Fitting a nanobody to the helices of a DUF2383 protein

A helical surface that mixes greasy side chains with charged ones poses a chemical problem: a binder must cover the hydrophobic groups while leaving the polar ones with water or a partner. This site on the DUF2383 domain-containing protein from Oscillospiraceae is such a surface, with methionine, valine and isoleucine lying among glutamines and glutamates. All structures and binding outcomes described here are computed predictions, and none comes from an experiment.

The target sequence is: MPEENTEILDEICKVCSMGQEAVNLLLPKVHDDQMRTQLFSQRKTYEQTGYKARQMLEENGEEPKNETGPMKKAMLWSGVQMNTLADSSAEHIAEMMVQGTGMGIISLQQCLNDMPKSSSNARTLAENLIRKEEQTIEQLKGML

The starting nanobody is: EVQLVESGGGLVQAGGSLRLSCVASGITSKLLVLAWYRQPPGNERDWVATIGIGITSYADSVKGRFTVSRDNAKNTLYLQMNSLEPEDTATYYCWDVLNRIWGQGTLVTVSS

Computed backbone of the complex, before any changes:
């Protein structure tokens, strides 16, 4: 169903856009080389995955939504900025990254569950992002 | 290892309230992000609410009626459910994002 494909791709774009913004807010605060490398890798994943989702939307004559309605689940990233004002240790940054990454997984999984008739291409892209996000959480555990 | 045990489920009339608890044990890992899910009879698990460090979020279907909170001293997550409706009938589970573990669930039945 084209509508379900659009909803999944839009959710991917929102998760990736919020993730890129969160990394960009955190990078200037990072002094640990291992954490910096982790954030670069995660930003690259969001950039590449978001680009694919945008391409698939454009191929269907669609554009990503900019409204915050379906992104309420991703509002956790806006709190990242507030929580790092007093504490920018690598451990605290890892805690915030776990929080935001987990919310992304929750949002993507719920979107997949709500749209069982979507095409294999859109679902595969969402599932791949979820798997990369799970790997990210495992790596962040080592920095806590 | 972290283990999660839910409690507080039961039978309640429509319009009523319940408070669910999820007690975490196994204090070797942090509890950074916790979530409530529910599984209506014959359906998949649906996300209900999440609590992290300084932030909460809710599914649209429960916003304004449900409140998630935590007591870090007791390693306990709560879900206050008000204005319950028959469609809120489900088994409610808590989920620990970091350790990727589920509780065993507690049944909530809302009668009309």
């Amino acid at each position: 169903m084209p509508e379900e494909n659009t909803e999944i791709l839009d959710e991917i774009c929102k998760v990736c856009s919020m993730g890129q913004e969160a990394v960009n807010l955190l990078l200037p605060k990072v002094h640990d080389d291992q954490m910096r490398t982790q954030l670069f890798s995660q930003r690259k994943t969001y950039e590449q995955t978001g680009y694919k989702a945008r391409q698939m939307l454009e191929e269907n004559g669609e554009e990503p939504k900019n409204e915050t309605g379906p992104m309420k689940k991703a509002m956790l990233w806006s709190g990242v900025q507030m929580n790092t004002l007093a504490d920018s240790s690598a451990e605290h940054i890892a805690e915030m990254m776990v929080q935001g990454t987990g919310m992304g997984i929750i949002s993507l999984q719920q979107c997949l569950n709500d749209m069982p008739k979507s095409s294999s291409n859109a679902r595969t892209l969402a599932e791949n992002l979820i798997r990369k996000e799970e790997q990210t959480i495992e790596q962040l555990k080592g920095m806590l | 290892e972290v283990q999660l045990v839910e409690s507080g489920g039961g039978l309640v009339q429509a319009g009523g309230s319940l408070r669910l608890s999820c007690v975490a044990s196994g204090i070797t890992s942090k509890l950074l992000v916790l979530a409530w899910y529910r599984q209506p009879p014959g359906n998949e698990r649906d996300w209900v609410a999440t609590i992290g460090i300084g932030i909460t979020s809710y599914a649209d279907s429960v916003k304004g009626r449900f409140t998630v909170s935590r007591d870090n001293a007791k390693n306990t997550l709560y879900l206050q459910m008000n204005s319950l409706e028959p469609e809120d009938t489900a088994t409610y589970y808590c989920w620990d994002v970091l350790n990727r573990i589920w509780g065993q669930g507690t049944l909530v039945t809302v009668s009309s």

Residues are numbered sequentially along each chain, without an antibody numbering scheme. In the binder's CDR1, K30 forms a salt bridge with target E95, L32 rests against target E95, V98 and L144, and V33 meets target Q99. In CDR2, T50 contacts target M103, and I53 makes a backbone hydrogen bond with target Q99. In CDR3, L98 lies against target V98, K141 and L144, while R100 pairs with target E134 and E138. Framework W47 covers target I106 and Q110. Each mutant is built from the best design so far, the incumbent, and compared with it.

The first mutant changes I to V at position 55, L to Q at position 98 and N to Y at position 99. It ranks far worse. Binder I55 and N99 only graze the target, whereas L98 supplies hydrophobic packing and a backbone hydrogen bond to target K141. A polar glutamine may suit that spot poorly, but the model cannot place this mutant reliably, and the three effects cannot be separated.

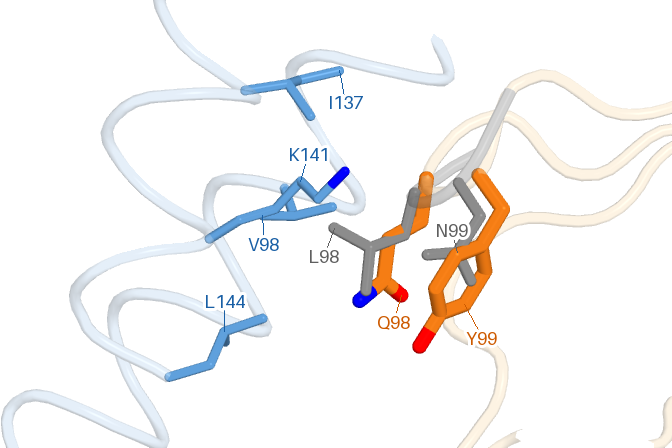
L to Q at position 98 and N to Y at position 99, with old side chains gray, new ones orange, and target V98, I137, K141 and L144 blue. In every panel, a dashed line is a polar contact in that particular model; the text goes by what most predictions agree on, which may be fewer bonds.

Changing L to Y at position 32 gives a far poorer predicted binder. The leucine fits against target E95, V98 and L144, while the tyrosine version has no dependable docked arrangement. The larger ring may be hard to accommodate.

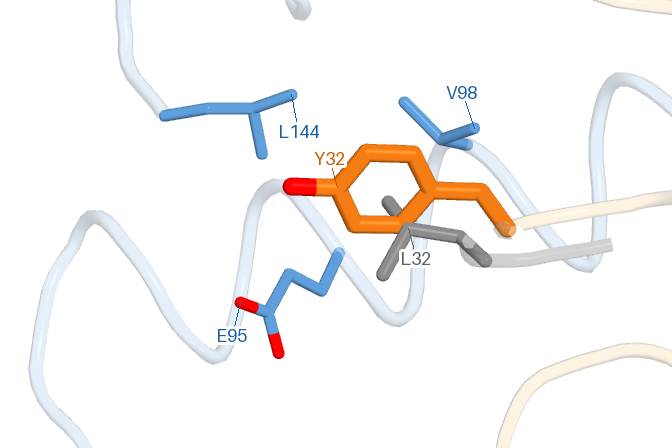
L to Y at position 32, beside target E95, V98 and L144.

A mutation of V to K at position 97 is expected to reduce affinity greatly. The valine lightly brushes target G102, I106 and I137. No trustworthy complex emerges with lysine, plausibly because its charge would have to shed water in largely nonpolar surroundings.

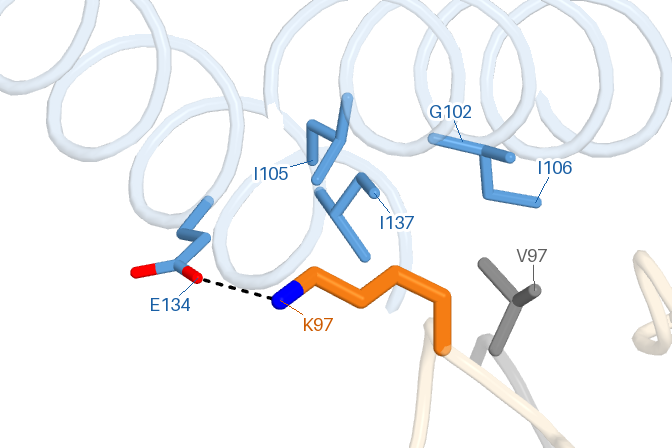
V to K at position 97, near target G102, I105, I106, E134 and I137.

With L to Q at position 32, the nanobody is much less likely to bind, by the model. Its position on the target becomes uncertain. Glutamine is close to leucine in size, which suggests that hydrophobic character matters beside target V98 and L144.

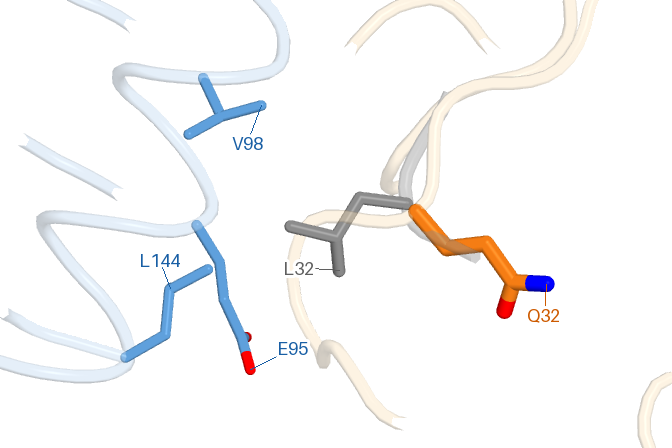
L to Q at position 32, overlaid on the earlier pose with target E95, V98 and L144.

Changing L to V at position 98 is expected to enhance affinity. The valine keeps contact with target K141 but gives up the backbone hydrogen bond and the packing against target V98 and L144. Meanwhile, binder V97 settles onto target I106, so the shorter side chain may let CDR3 seat better overall. This mutant replaces the starting design as the incumbent.

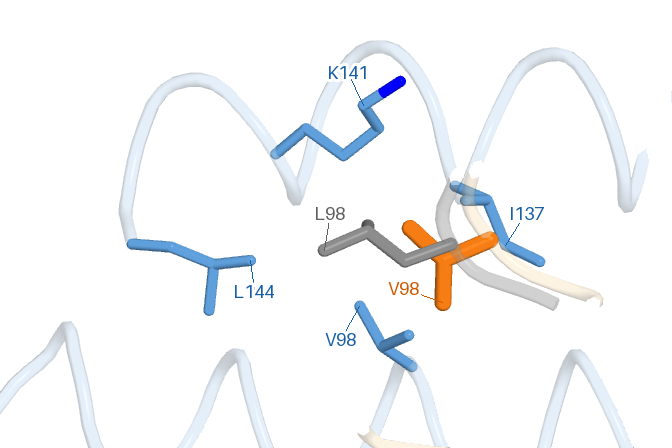
L to V at position 98, with target V98, I137, K141 and L144.

The next mutant combines G to S at position 54 with R to K at position 100, and it ranks better. Where glycine has no steady contact, binder S54 makes a backbone hydrogen bond with target Q99, and neighbouring I53 gains packing against target E95. Binder K100 keeps the salt bridge to target E134 but loses the one to E138. The CDR2 gains may outweigh that loss, though neither mutation is tested alone. Both are carried forward.

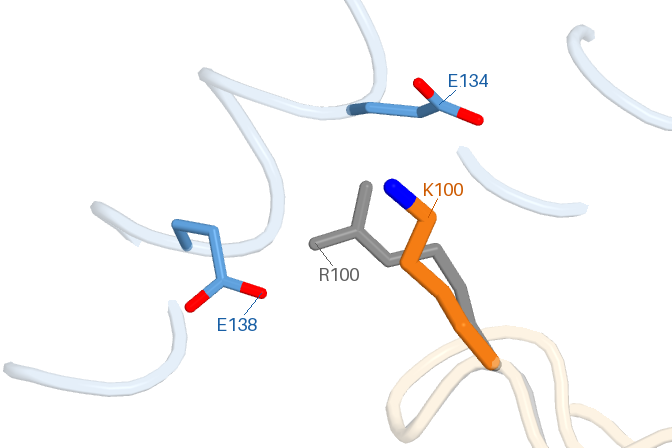
R to K at position 100, facing target E134 and E138.

Pairing L to Y at position 32 with I to L at position 53 leaves predicted binding about the same. Binder Y32 touches the same target residues as the leucine it replaces. Binder L53 retains the backbone hydrogen bond to target Q99 and moves its packing from target E95 to Q99. Tyrosine is tolerated in this setting, but the incumbent stays.

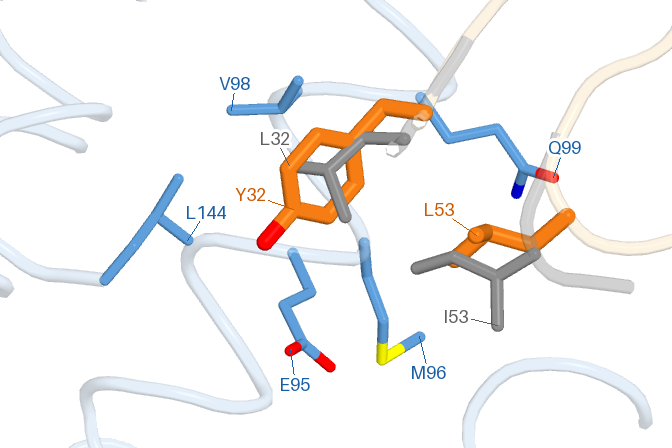
L to Y at position 32 and I to L at position 53, with target E95, M96, V98, Q99 and L144.

Changing S to G at position 29 makes no appreciable difference to the ranking. Neither residue holds a steady contact with the target, and the mutation is not kept.

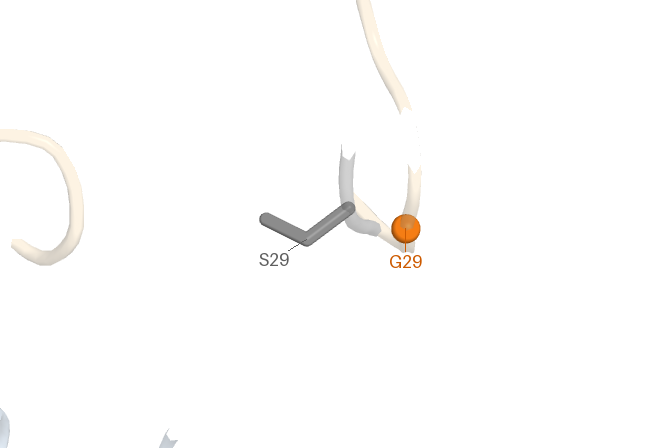
S to G at position 29, with no target residue near enough to draw.

Another mutant carries L to V at position 32, T to D at position 50 and G to D at position 52. It is a far poorer predicted binder, with no reliable placement. In the incumbent, T50 lies against target M103 and I106, and G52 just reaches target Q99. Burying carboxylates near that hydrophobic patch is a likely cost, although no single mutation can be blamed.

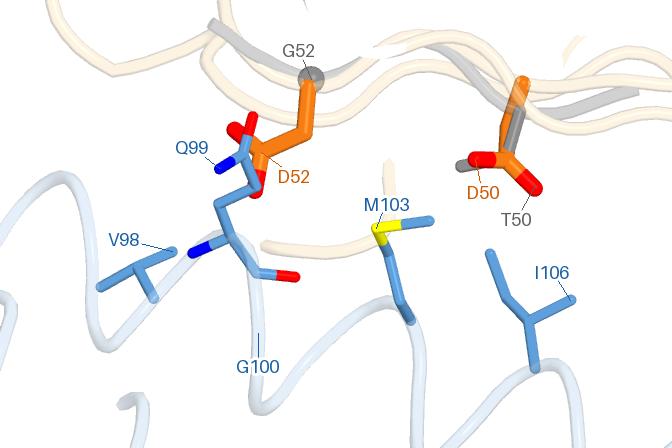
T to D at position 50 and G to D at position 52, overlaid on the earlier pose near target Q99, M103 and I106.

Together, I to L at position 53 and I to M at position 55 rank about level with the incumbent. Binder L53 preserves the contacts with target E95 and Q99. Binder I55 by now rests on target Q99 and M103, while M55 rests on M103 alone. These conservative exchanges are not adopted.

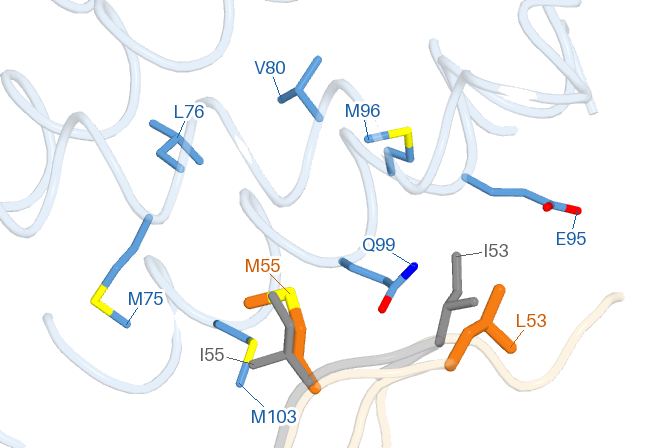
I to L at position 53 and I to M at position 55, among target residues including E95, M96, Q99 and M103.

Made alone on the current incumbent, L to Y at position 32 ranks worse. Both side chains contact target E95, V98 and L144, so the contacts do not explain the drop. Set beside the earlier tyrosine mutants, this suggests that the ring's cost depends on the rest of the binder.

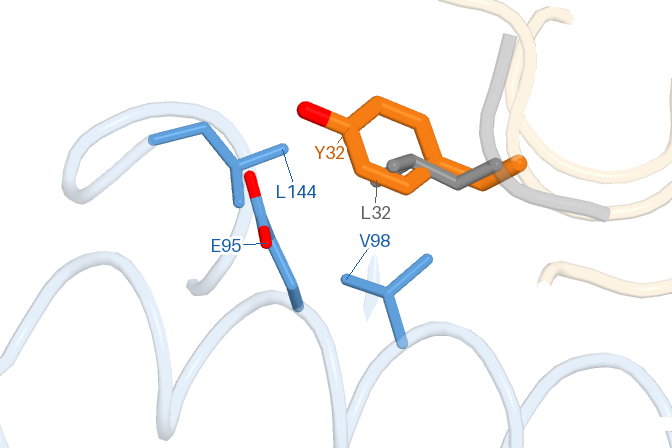
L to Y at position 32, against target E95, V98 and L144.

A change of G to P at position 52 is expected to reduce affinity sharply. The glycine only skims target Q99, yet the proline mutant yields no convincing complex. Proline restricts the backbone, so it may distort the loop that presents binder I53 and S54 to the target.

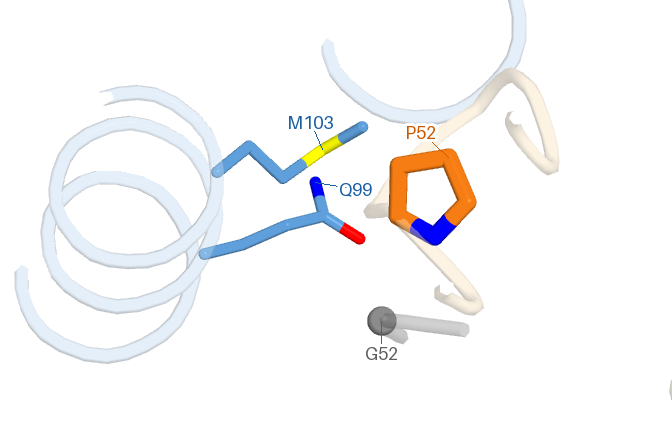
G to P at position 52, overlaid on the earlier pose beside target Q99 and M103.

Combining S to G at position 29, L to V at position 32 and I to M at position 55 gives a better predicted binder. Binder G29 still has no steady contact, and V32 keeps the leucine's partners. Binder M55 lies against target Q99 and M103 and adds a backbone hydrogen bond to Q99. Elsewhere in the binder, K30 gains a salt bridge with target E91, I53 reaches target M96, and S54 adds a hydrogen bond to target Q99. The smaller valine may let both loops settle closer, but the gain belongs to the combination, which becomes the incumbent.

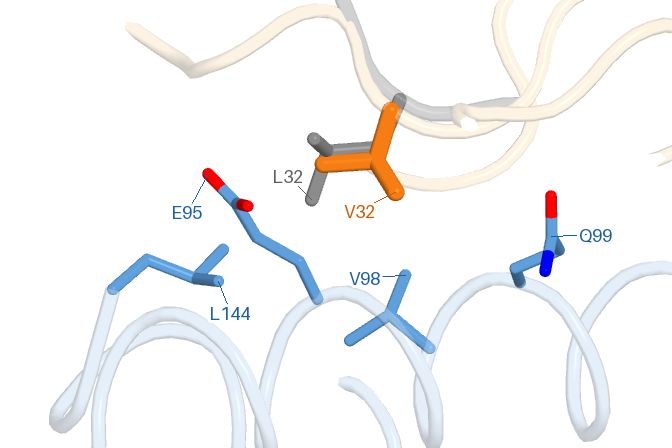
L to V at position 32, with target E95, V98, Q99 and L144.

The mutant with G to F at position 52 and S to L at position 57 ranks far worse. Light touches give way to fuller packing, with F52 on target L76, Q99, G100 and M103, and L57 on target M103. However, the nanobody shifts. Although its L34 gains target G102, its K30 and V32 lose their contacts with target E95, and its V33 loses target V98. The added bulk appears to pry CDR1 away.

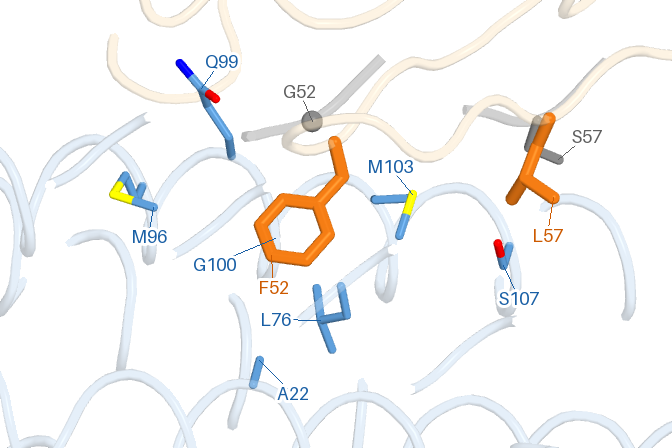
G to F at position 52 and S to L at position 57, with the old binder overlaid on the new pose near target L76, Q99, G100 and M103.

Changing M to S at position 55 and K to Y at position 100 makes binding much less likely, by the model. No dependable pose remains. In the incumbent, M55 engages target Q99 and M103, whereas K100 now only grazes target E134. Losing the methionine's packing is therefore the more obvious explanation, though the tyrosine may contribute.

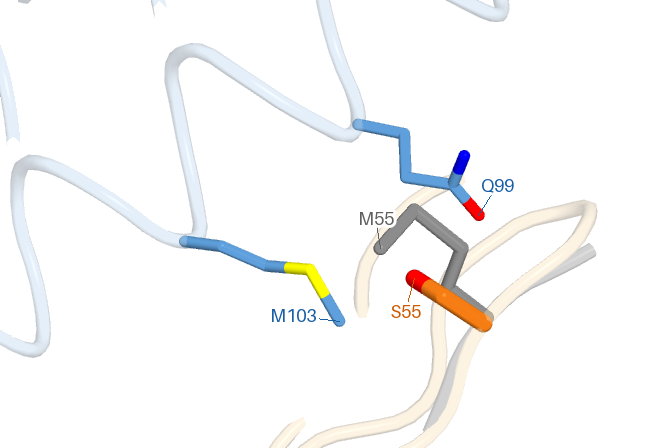
M to S at position 55, overlaid on the earlier pose with target Q99 and M103.

The best design overall carries G29, V32, S54, M55, V98 and K100. It ranks far better than the starting nanobody, and its interface is predicted with confidence.

Its sequence is: EVQLVESGGGLVQAGGSLRLSCVASGITGKLVVLAWYRQPPGNERDWVATIGISMTSYADSVKGRFTVSRDNAKNTLYLQMNSLEPEDTATYYCWDVVNKIWGQGTLVTVSS

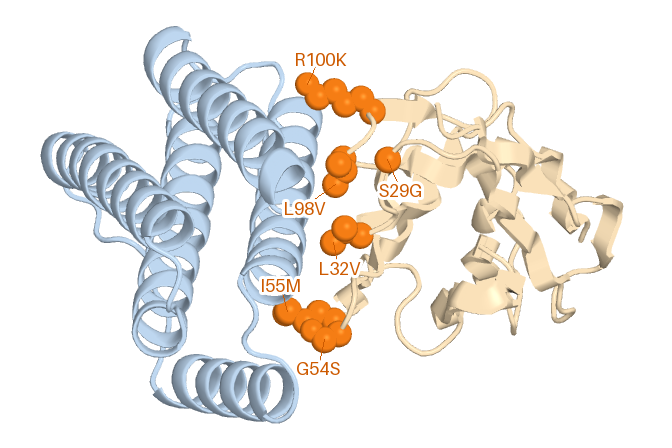
The whole final complex, with the target pale blue, the binder pale orange and the side chains that differ from the start as orange spheres.

The predictions favor a binder that surrounds target Q99 with hydrogen bonds, mostly involving backbone, from positions 53 to 55. Hydrophobic residues at 53 and 55 with serine between them suit this role. Uncharged binder W47, T50, M55 and V97 cover the patch formed by target M103 and I106. Compact aliphatic side chains are favored at binder position 32, against target V98 and L144, and at position 98, against target I137 and K141. A lysine at binder position 30 complements target E91 and E95.

The predictions also favor keeping glycine at binder position 52 and avoiding lysine at 97 and glutamine at 32, where tyrosine is at best tolerated. With less certainty, because these mutations come in combinations, they argue against aspartate at 50 or 52, added bulk at 52 and 57, serine at 55 and glutamine at 98.